Side-chain substitutions in a minibinder against acylphosphatase

The target is acylphosphatase from Halobacteria.

Target sequence: MSDSSRTRAHVYVSGHVQGVYYRATTRDTARDLGVDGWVKNLSDGRVEAVFEGPRDDVESMVQWCHDGSPMASVDDVDVTYEDPKGETGFRVER

Starting binder sequence: SNEPNAWKLLEEQLKKVPKRILELIKKETEEFRKAYEDFKKKYGNDPKKFKEFMKTKAYQRISKIMYILEDLMDGLITEEEALKKLKELLANQ

The two are predicted to dock like this:
Amino acid sequence: MSDSSRTRAHVYVSGHVQGVYYRATTRDTARDLGVDGWVKNLSDGRVEAVFEGPRDDVESMVQWCHDGSPMASVDDVDVTYEDPKGETGFRVER
Amino acid sequence: SNEPNAWKLLEEQLKKVPKRILELIKKETEEFRKAYEDFKKKYGNDPKKFKEFMKTKAYQRISKIMYILEDLMDGLITEEEALKKLKELLANQ
Repeated sequence: MSDSSRTRAHVYVSGHVQGVYYRATTRDTARDLGVDGWVKNLSDGRVEAVFEGPRDDVESMVQWCHDGSPMASVDDVDVTYEDPKGETGFRVER
Repeated sequence: SNEPNAWKLLEEQLKKVPKRILELIKKETEEFRKAYEDFKKKYGNDPKKFKEFMKTKAYQRISKIMYILEDLMDGLITEEEALKKLKELLANQ
């Protein structure tokens, strides 16, 4: 049975999540897991991220978002699953 | 629960910061370190107490500095732009 399926999670993180190295820590964690996608700060104070890769690794990233960086205080993680869009590598977006 | 260490995270990130900026923000980083160490001894990893800690001057000051440093490290602003923003931030405190 081919295990070629990719999962894409689209995430919005609320709380005190900007100015606490959330983006950098997300990038480092995603790269360690081999998860593709991106993370960015939104003007409304949230962090937006996309994780794309094997289902178990993407789920690990979603679970990680509830904790985030040691300086963050996460109030909510809103997750939507989407069809993969061919993300390669993980980056901080502008 | 994790064993988060906010000072360890900040300390690792500060290794990447230009020396001119480190000297400019030295007071604030030391105030945060001391405040966080006292907090950690008293409350450990209690998330409700951490939310209260986030309201302190020491935390608020370092968080505003870290916002600027993140933009610098991500290449969104130059070192000169970061210095200008930091000097303006510190002058208003």

All structures and binding effects described here are predicted by computer, not measured in a laboratory.

Round 1 applies N5F+F50H to the starting design, the first parent. The binder's Asn5, in a loop, grazes target Pro70, while Phe50 on helix 3 rests against target Met71. This variant shows a predicted loss in affinity and is set aside. No reliable bound structure emerges. A polar histidine may suit methionine poorly, but either substitution could be responsible.

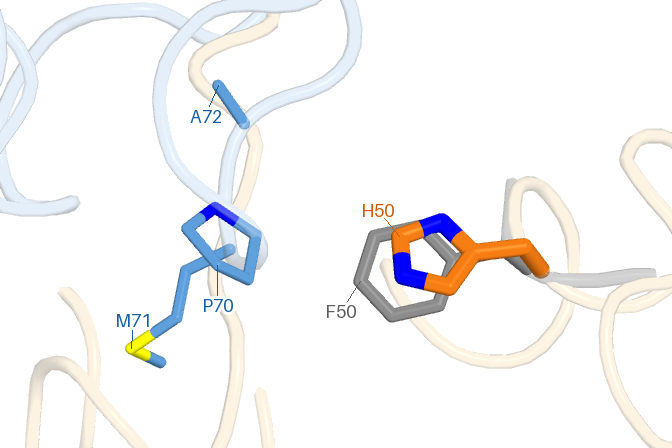
F50H overlaid on the parent's pose near target Pro70, Met71 and Ala72, with the old side chain gray, the new one orange and target residues blue. In every panel, a dashed line is a polar contact in that particular model; the text goes by what most predictions agree on, which may be fewer bonds.

Round 2 tries E70V on helix 4. The binder's Glu70 hydrogen-bonds to the target backbone at Gly19 and Tyr21, lies against Tyr21 and forms a salt bridge with Arg23. With valine there, the binder is expected to grip more loosely than the parent. Its placement is uncertain, but valine can supply neither the side-chain hydrogen bonds nor the charge.

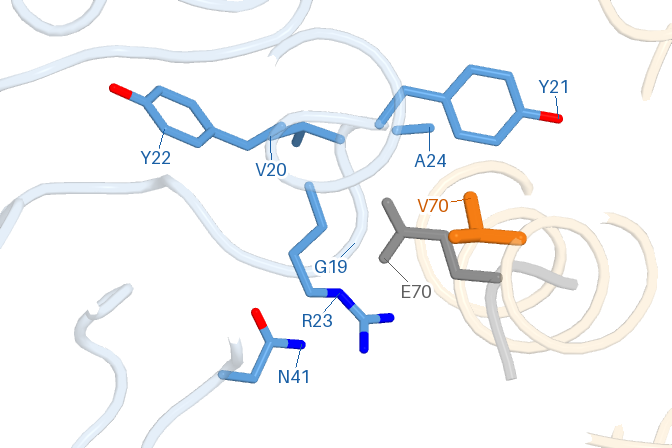
E70V beside the target stretch from Gly19 to Ala24.

Round 3 makes Q13N, shortening a helix 1 side chain that touches target Tyr21. The modelled hold is neither tighter nor looser, so Gln13 stays. Asparagine still reaches the tyrosine, suggesting some latitude in length.

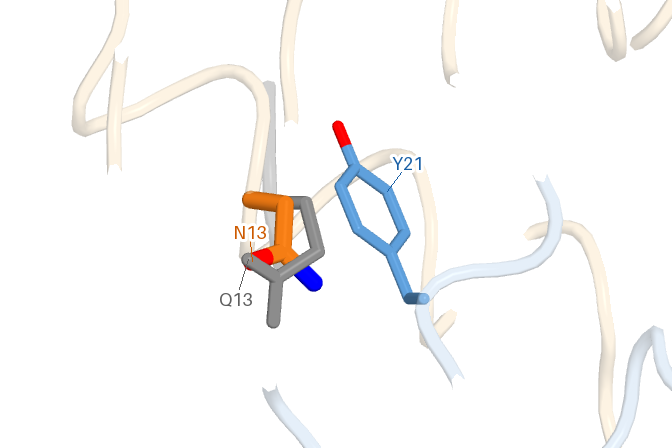
Q13N next to target Tyr21.

Round 4 tests F32T+Y59T. The binder's Phe32 on helix 2 and Tyr59 on helix 4 both touch target Met71, and Tyr59 also hydrogen-bonds to its backbone. Predicted affinity is about unchanged, and the parent stands. Thr32 has no stable partner, Thr59 only brushes target His16, and binder Leu9 and Met66 also lose touch with Met71. New contacts may compensate, including a hydrogen bond from the binder's Met54 backbone to His16 and packing of binder Tyr67 against target Asn41.

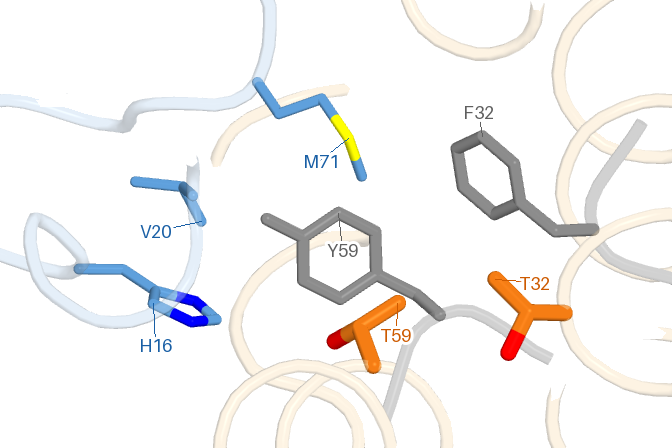
F32T+Y59T with target His16, Val20 and Met71.

Round 5, F32S+F50Y, alters two binder phenylalanines that meet target Met71. Once both are replaced, the computed grip is looser than the parent's. The complex cannot be modelled with confidence. Since position 32 gave up its ring in round 4 without a net cost, suspicion leans toward the added hydroxyl at 50, though the pair cannot settle this.

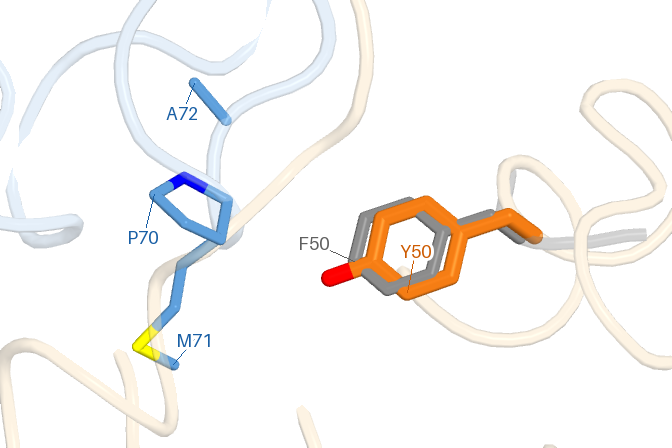
F50Y superimposed on the parent's pose by target Pro70, Met71 and Ala72.

Round 6 changes Phe50 alone, with F50I, again opposite target Met71. The predicted effect is a looser hold, so phenylalanine remains. There is no dependable structure to inspect, but being hydrophobic is apparently not enough. Together with the histidine and tyrosine variants, this suggests a preference for a fully nonpolar ring.

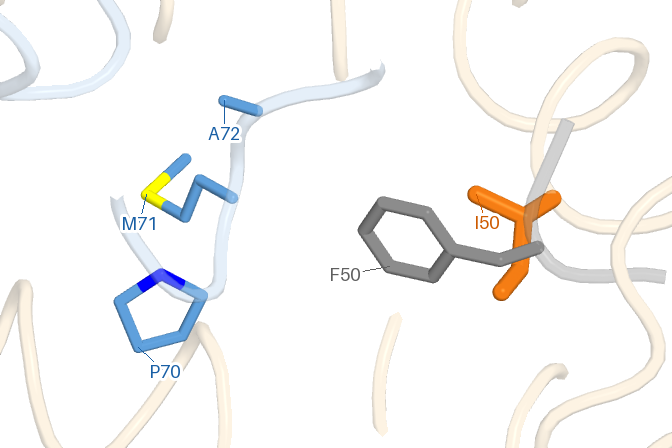
F50I facing target Pro70, Met71 and Ala72.

Round 7 brings K51Y+S63T. The binder's Lys51 on helix 3 forms a salt bridge with target Asp75, and Ser63 on helix 4 hydrogen-bonds to the backbone of target Gly19. The variant is computed to lose affinity and is dropped. Its binding geometry is unresolved. Removing the positive charge could matter, as could pressing an extra methyl group toward the target backbone.

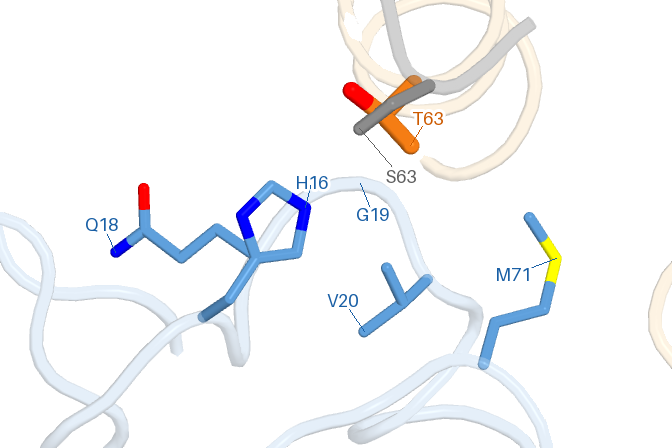
S63T near target His16, Gln18, Gly19 and Val20.

Round 8 tries E70K, reversing the charge of the binder glutamate that engages the target's backbone and Arg23. With this substitution, the binder is expected to grip far more loosely than the parent. No convincing complex is found. Like valine, lysine cannot accept the backbone's hydrogen bonds, and it probably also repels Arg23, which would explain the larger penalty.

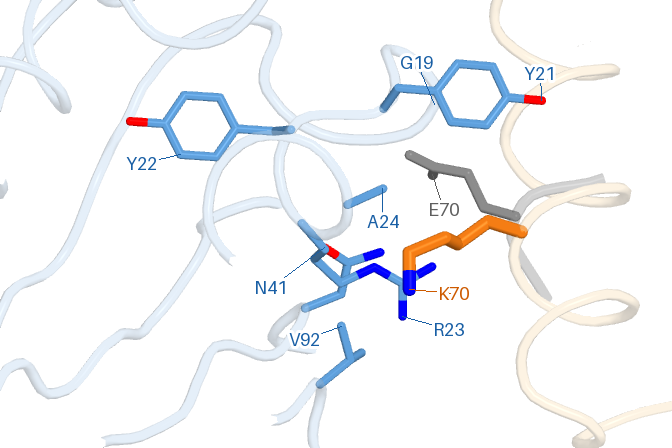
E70K laid onto the parent's pose, with target Gly19, Tyr21, Tyr22, Arg23 and Ala24.

Round 9 makes A6F+Q13T on helix 1, where Ala6 touches target Met71 and Gln13 touches target Tyr21. The modelled hold loosens, and neither substitution is kept. With no trustworthy structure, the cause is open. Position 13 has already tolerated a shorter side chain, so crowding by Phe6 is a reasonable guess.

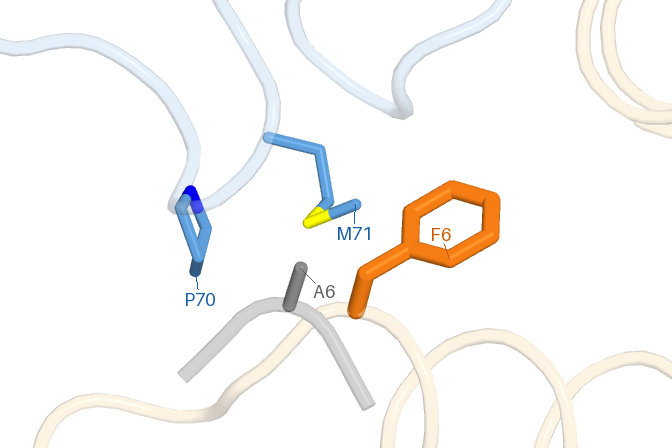
A6F alongside target Pro70 and Met71.

Round 10 tests L9F, also on helix 1. The binder's Leu9 sits against target Tyr21, Pro70 and Met71. The variant shows a predicted gain in affinity and becomes the parent. Phe9 keeps those partners and reaches target Ser69, while binder Glu70 adds a hydrogen bond to the backbone of target Arg23. The broader ring probably fills the space between the two target loops more completely.

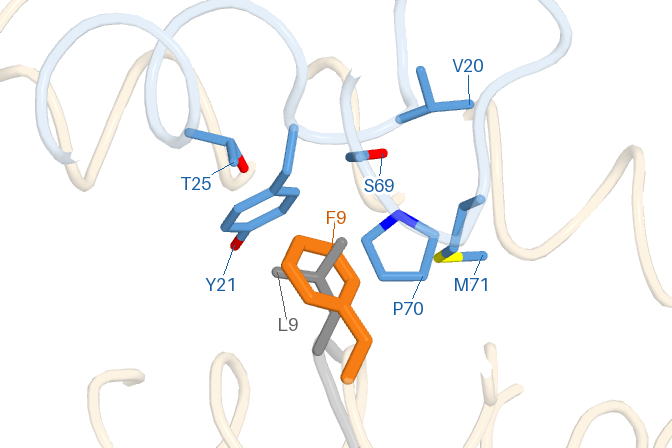
L9F among target Tyr21, Ser69, Pro70 and Met71.

Round 11 introduces K51R+M54Q on helix 3. Lys51 pairs with target Asp75, and Met54 lies against target His16, Ala72 and Ser73. Once both are changed, the binder is predicted to grip more tightly, and the pair is carried forward. Arg51 retains the salt bridge, touches Ser73 and hydrogen-bonds to the backbone of target Val74. Gln54 stays against His16 and hydrogen-bonds to Ser73 and the backbone of target Met71. This stretch seems to reward polar partners, though neither substitution can be credited alone.

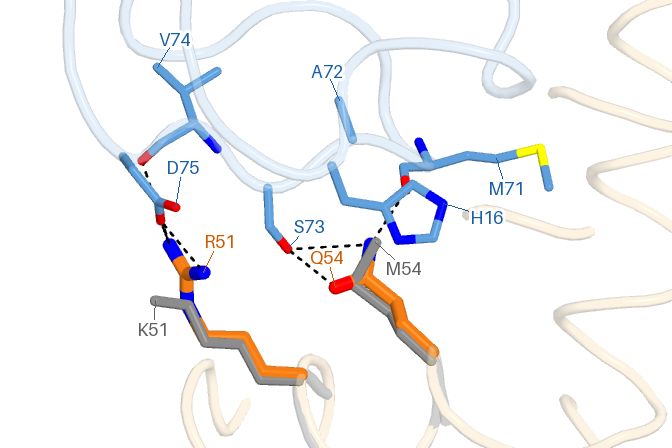
K51R+M54Q with target His16 and the stretch from Met71 to Asp75.

Round 12 makes A6M, lengthening the binder alanine beside target Met71. The computed hold is looser, so Ala6 stays. Met6 finds no additional partner, and binder Arg51 loses its contact with target Ser73. These small differences explain little, but the result fits round 9's hint that position 6 has limited room.

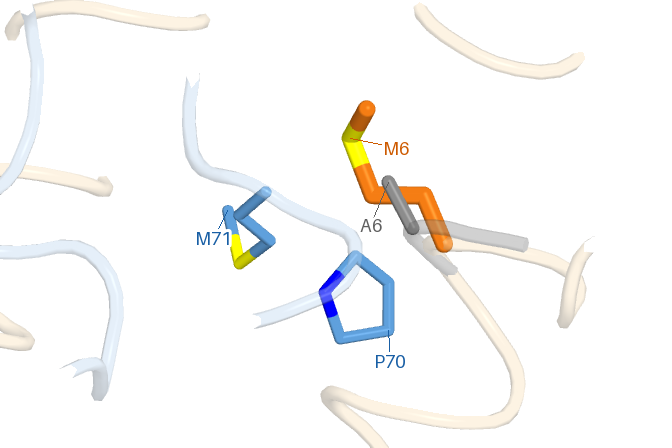
A6M next to target Pro70 and Met71.

Round 13 tries F9K, replacing the binder ring that contacts target Tyr21, Ser69, Pro70 and Met71. Predicted affinity falls, and the parent keeps Phe9. Lysine hydrogen-bonds to target Thr25 but retains only Pro70 of the old partners, and binder Phe32 and Met66 come away from Met71. The hydrogen bond apparently cannot repay the lost nonpolar packing.

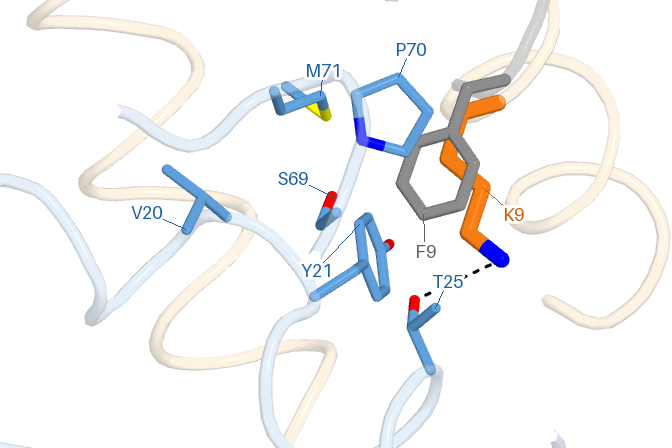
F9K amid target Tyr21, Thr25, Ser69, Pro70 and Met71.

Round 14 tests D74T on helix 4. In the parent, Asp74 forms a salt bridge with target Arg27 and touches target Val92. With threonine in place, the binder is expected to grip far more tightly, making this the new parent. Thr74 gives up the salt bridge and nestles against target Ala24 and Val92. Binder Tyr67 gains a hydrogen bond to target Asn41, and binder Glu70 now touches Ala24 but loses its hydrogen bond to the target's Tyr21 backbone. A small neutral side chain with a methyl group likely suits this nonpolar patch better than a carboxylate, which is costly to pull out of water.

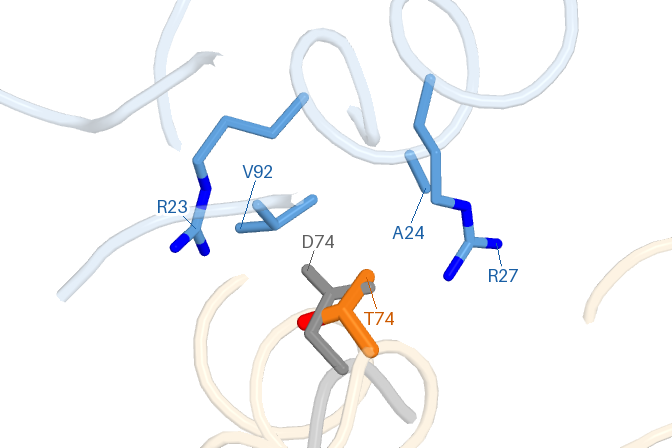
D74T with target Arg23, Ala24, Arg27 and Val92.

Round 15 makes G75D in a binder loop, at a position with no lasting target contact. The modelled hold is about the same, and Gly75 is retained. Aspartate finds no steady partner either, which probably explains the indifference.

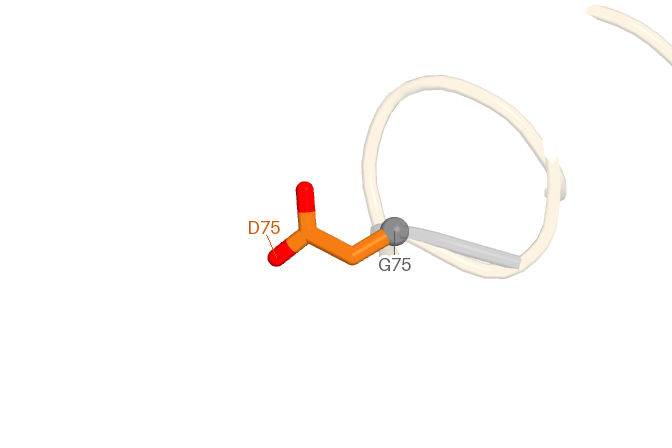
G75D, with no target residue close enough to draw.

Round 16 combines Y59F+M73E on helix 4. Tyr59 touches target His16 and Met71 and hydrogen-bonds to the Met71 backbone, while binder Met73 only skims target Tyr21 and Arg27. The variant gains predicted affinity and becomes the parent. Phe59 loses the hydrogen bond but keeps the packing and adds target Val20. Glu73 forms a salt bridge with Arg27, although it sits near the like charge of target Asp28. Nearby packing shifts too, with binder Met66 trading target Val20 for Gly19. The benefit could come from the less polar ring, the new charge pair or both.

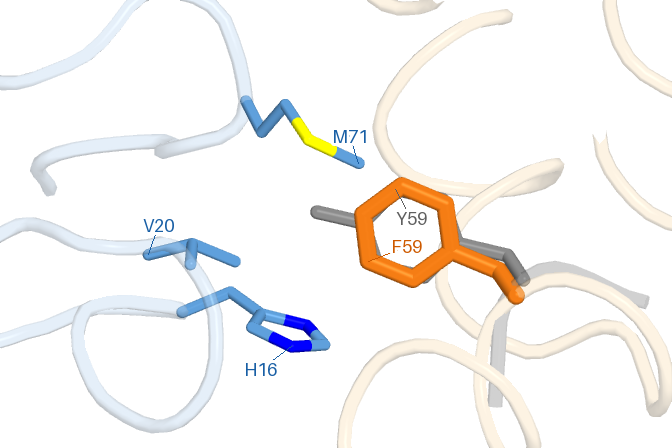
Y59F beside target His16, Val20 and Met71.

The best design of the series carries L9F+K51R+M54Q+Y59F+M73E+D74T. Its interface is confidently modelled, and its predicted binding is far better than the starting design's.

Final binder sequence: SNEPNAWKFLEEQLKKVPKRILELIKKETEEFRKAYEDFKKKYGNDPKKFREFQKTKAFQRISKIMYILEDLETGLITEEEALKKLKELLANQ

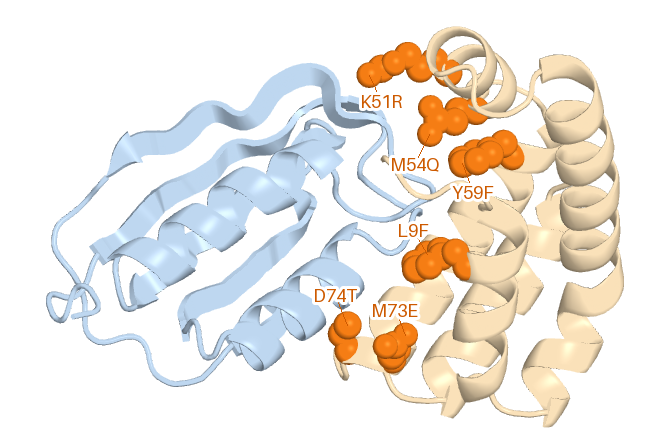
The whole final complex, with the target pale blue, the binder pale orange and side chains that differ from the start as orange spheres.

The predictions favor a binder that surrounds target Met71 with nonpolar side chains, especially phenylalanine at positions 9 and 50, with a small alanine at 6. Binder Phe32, Phe59 and Met66 complete this cluster, although 32 and 59 tolerate a joint change to threonine. A second anchor is binder Glu70, whose carboxylate pairs with target Arg23 and, in the best design, hydrogen-bonds to the backbone of Tyr22, Arg23 and Ala24 at the start of a target helix.

Around these anchors, the largest predicted gain comes from threonine at binder position 74, facing target Ala24 and Val92. Binder Arg51 and Gln54 are favored together as polar partners for the target's Met71 to Asp75 stretch, as is binder Glu73 opposite target Arg27 when combined with Phe59. The predictions argue against giving up the binder's glutamate at 70 (above all for a positive charge), replacing the phenylalanine at 50, adding bulk at 6, or placing lysine at 9 or aspartate at 74, where the target offers largely nonpolar surfaces.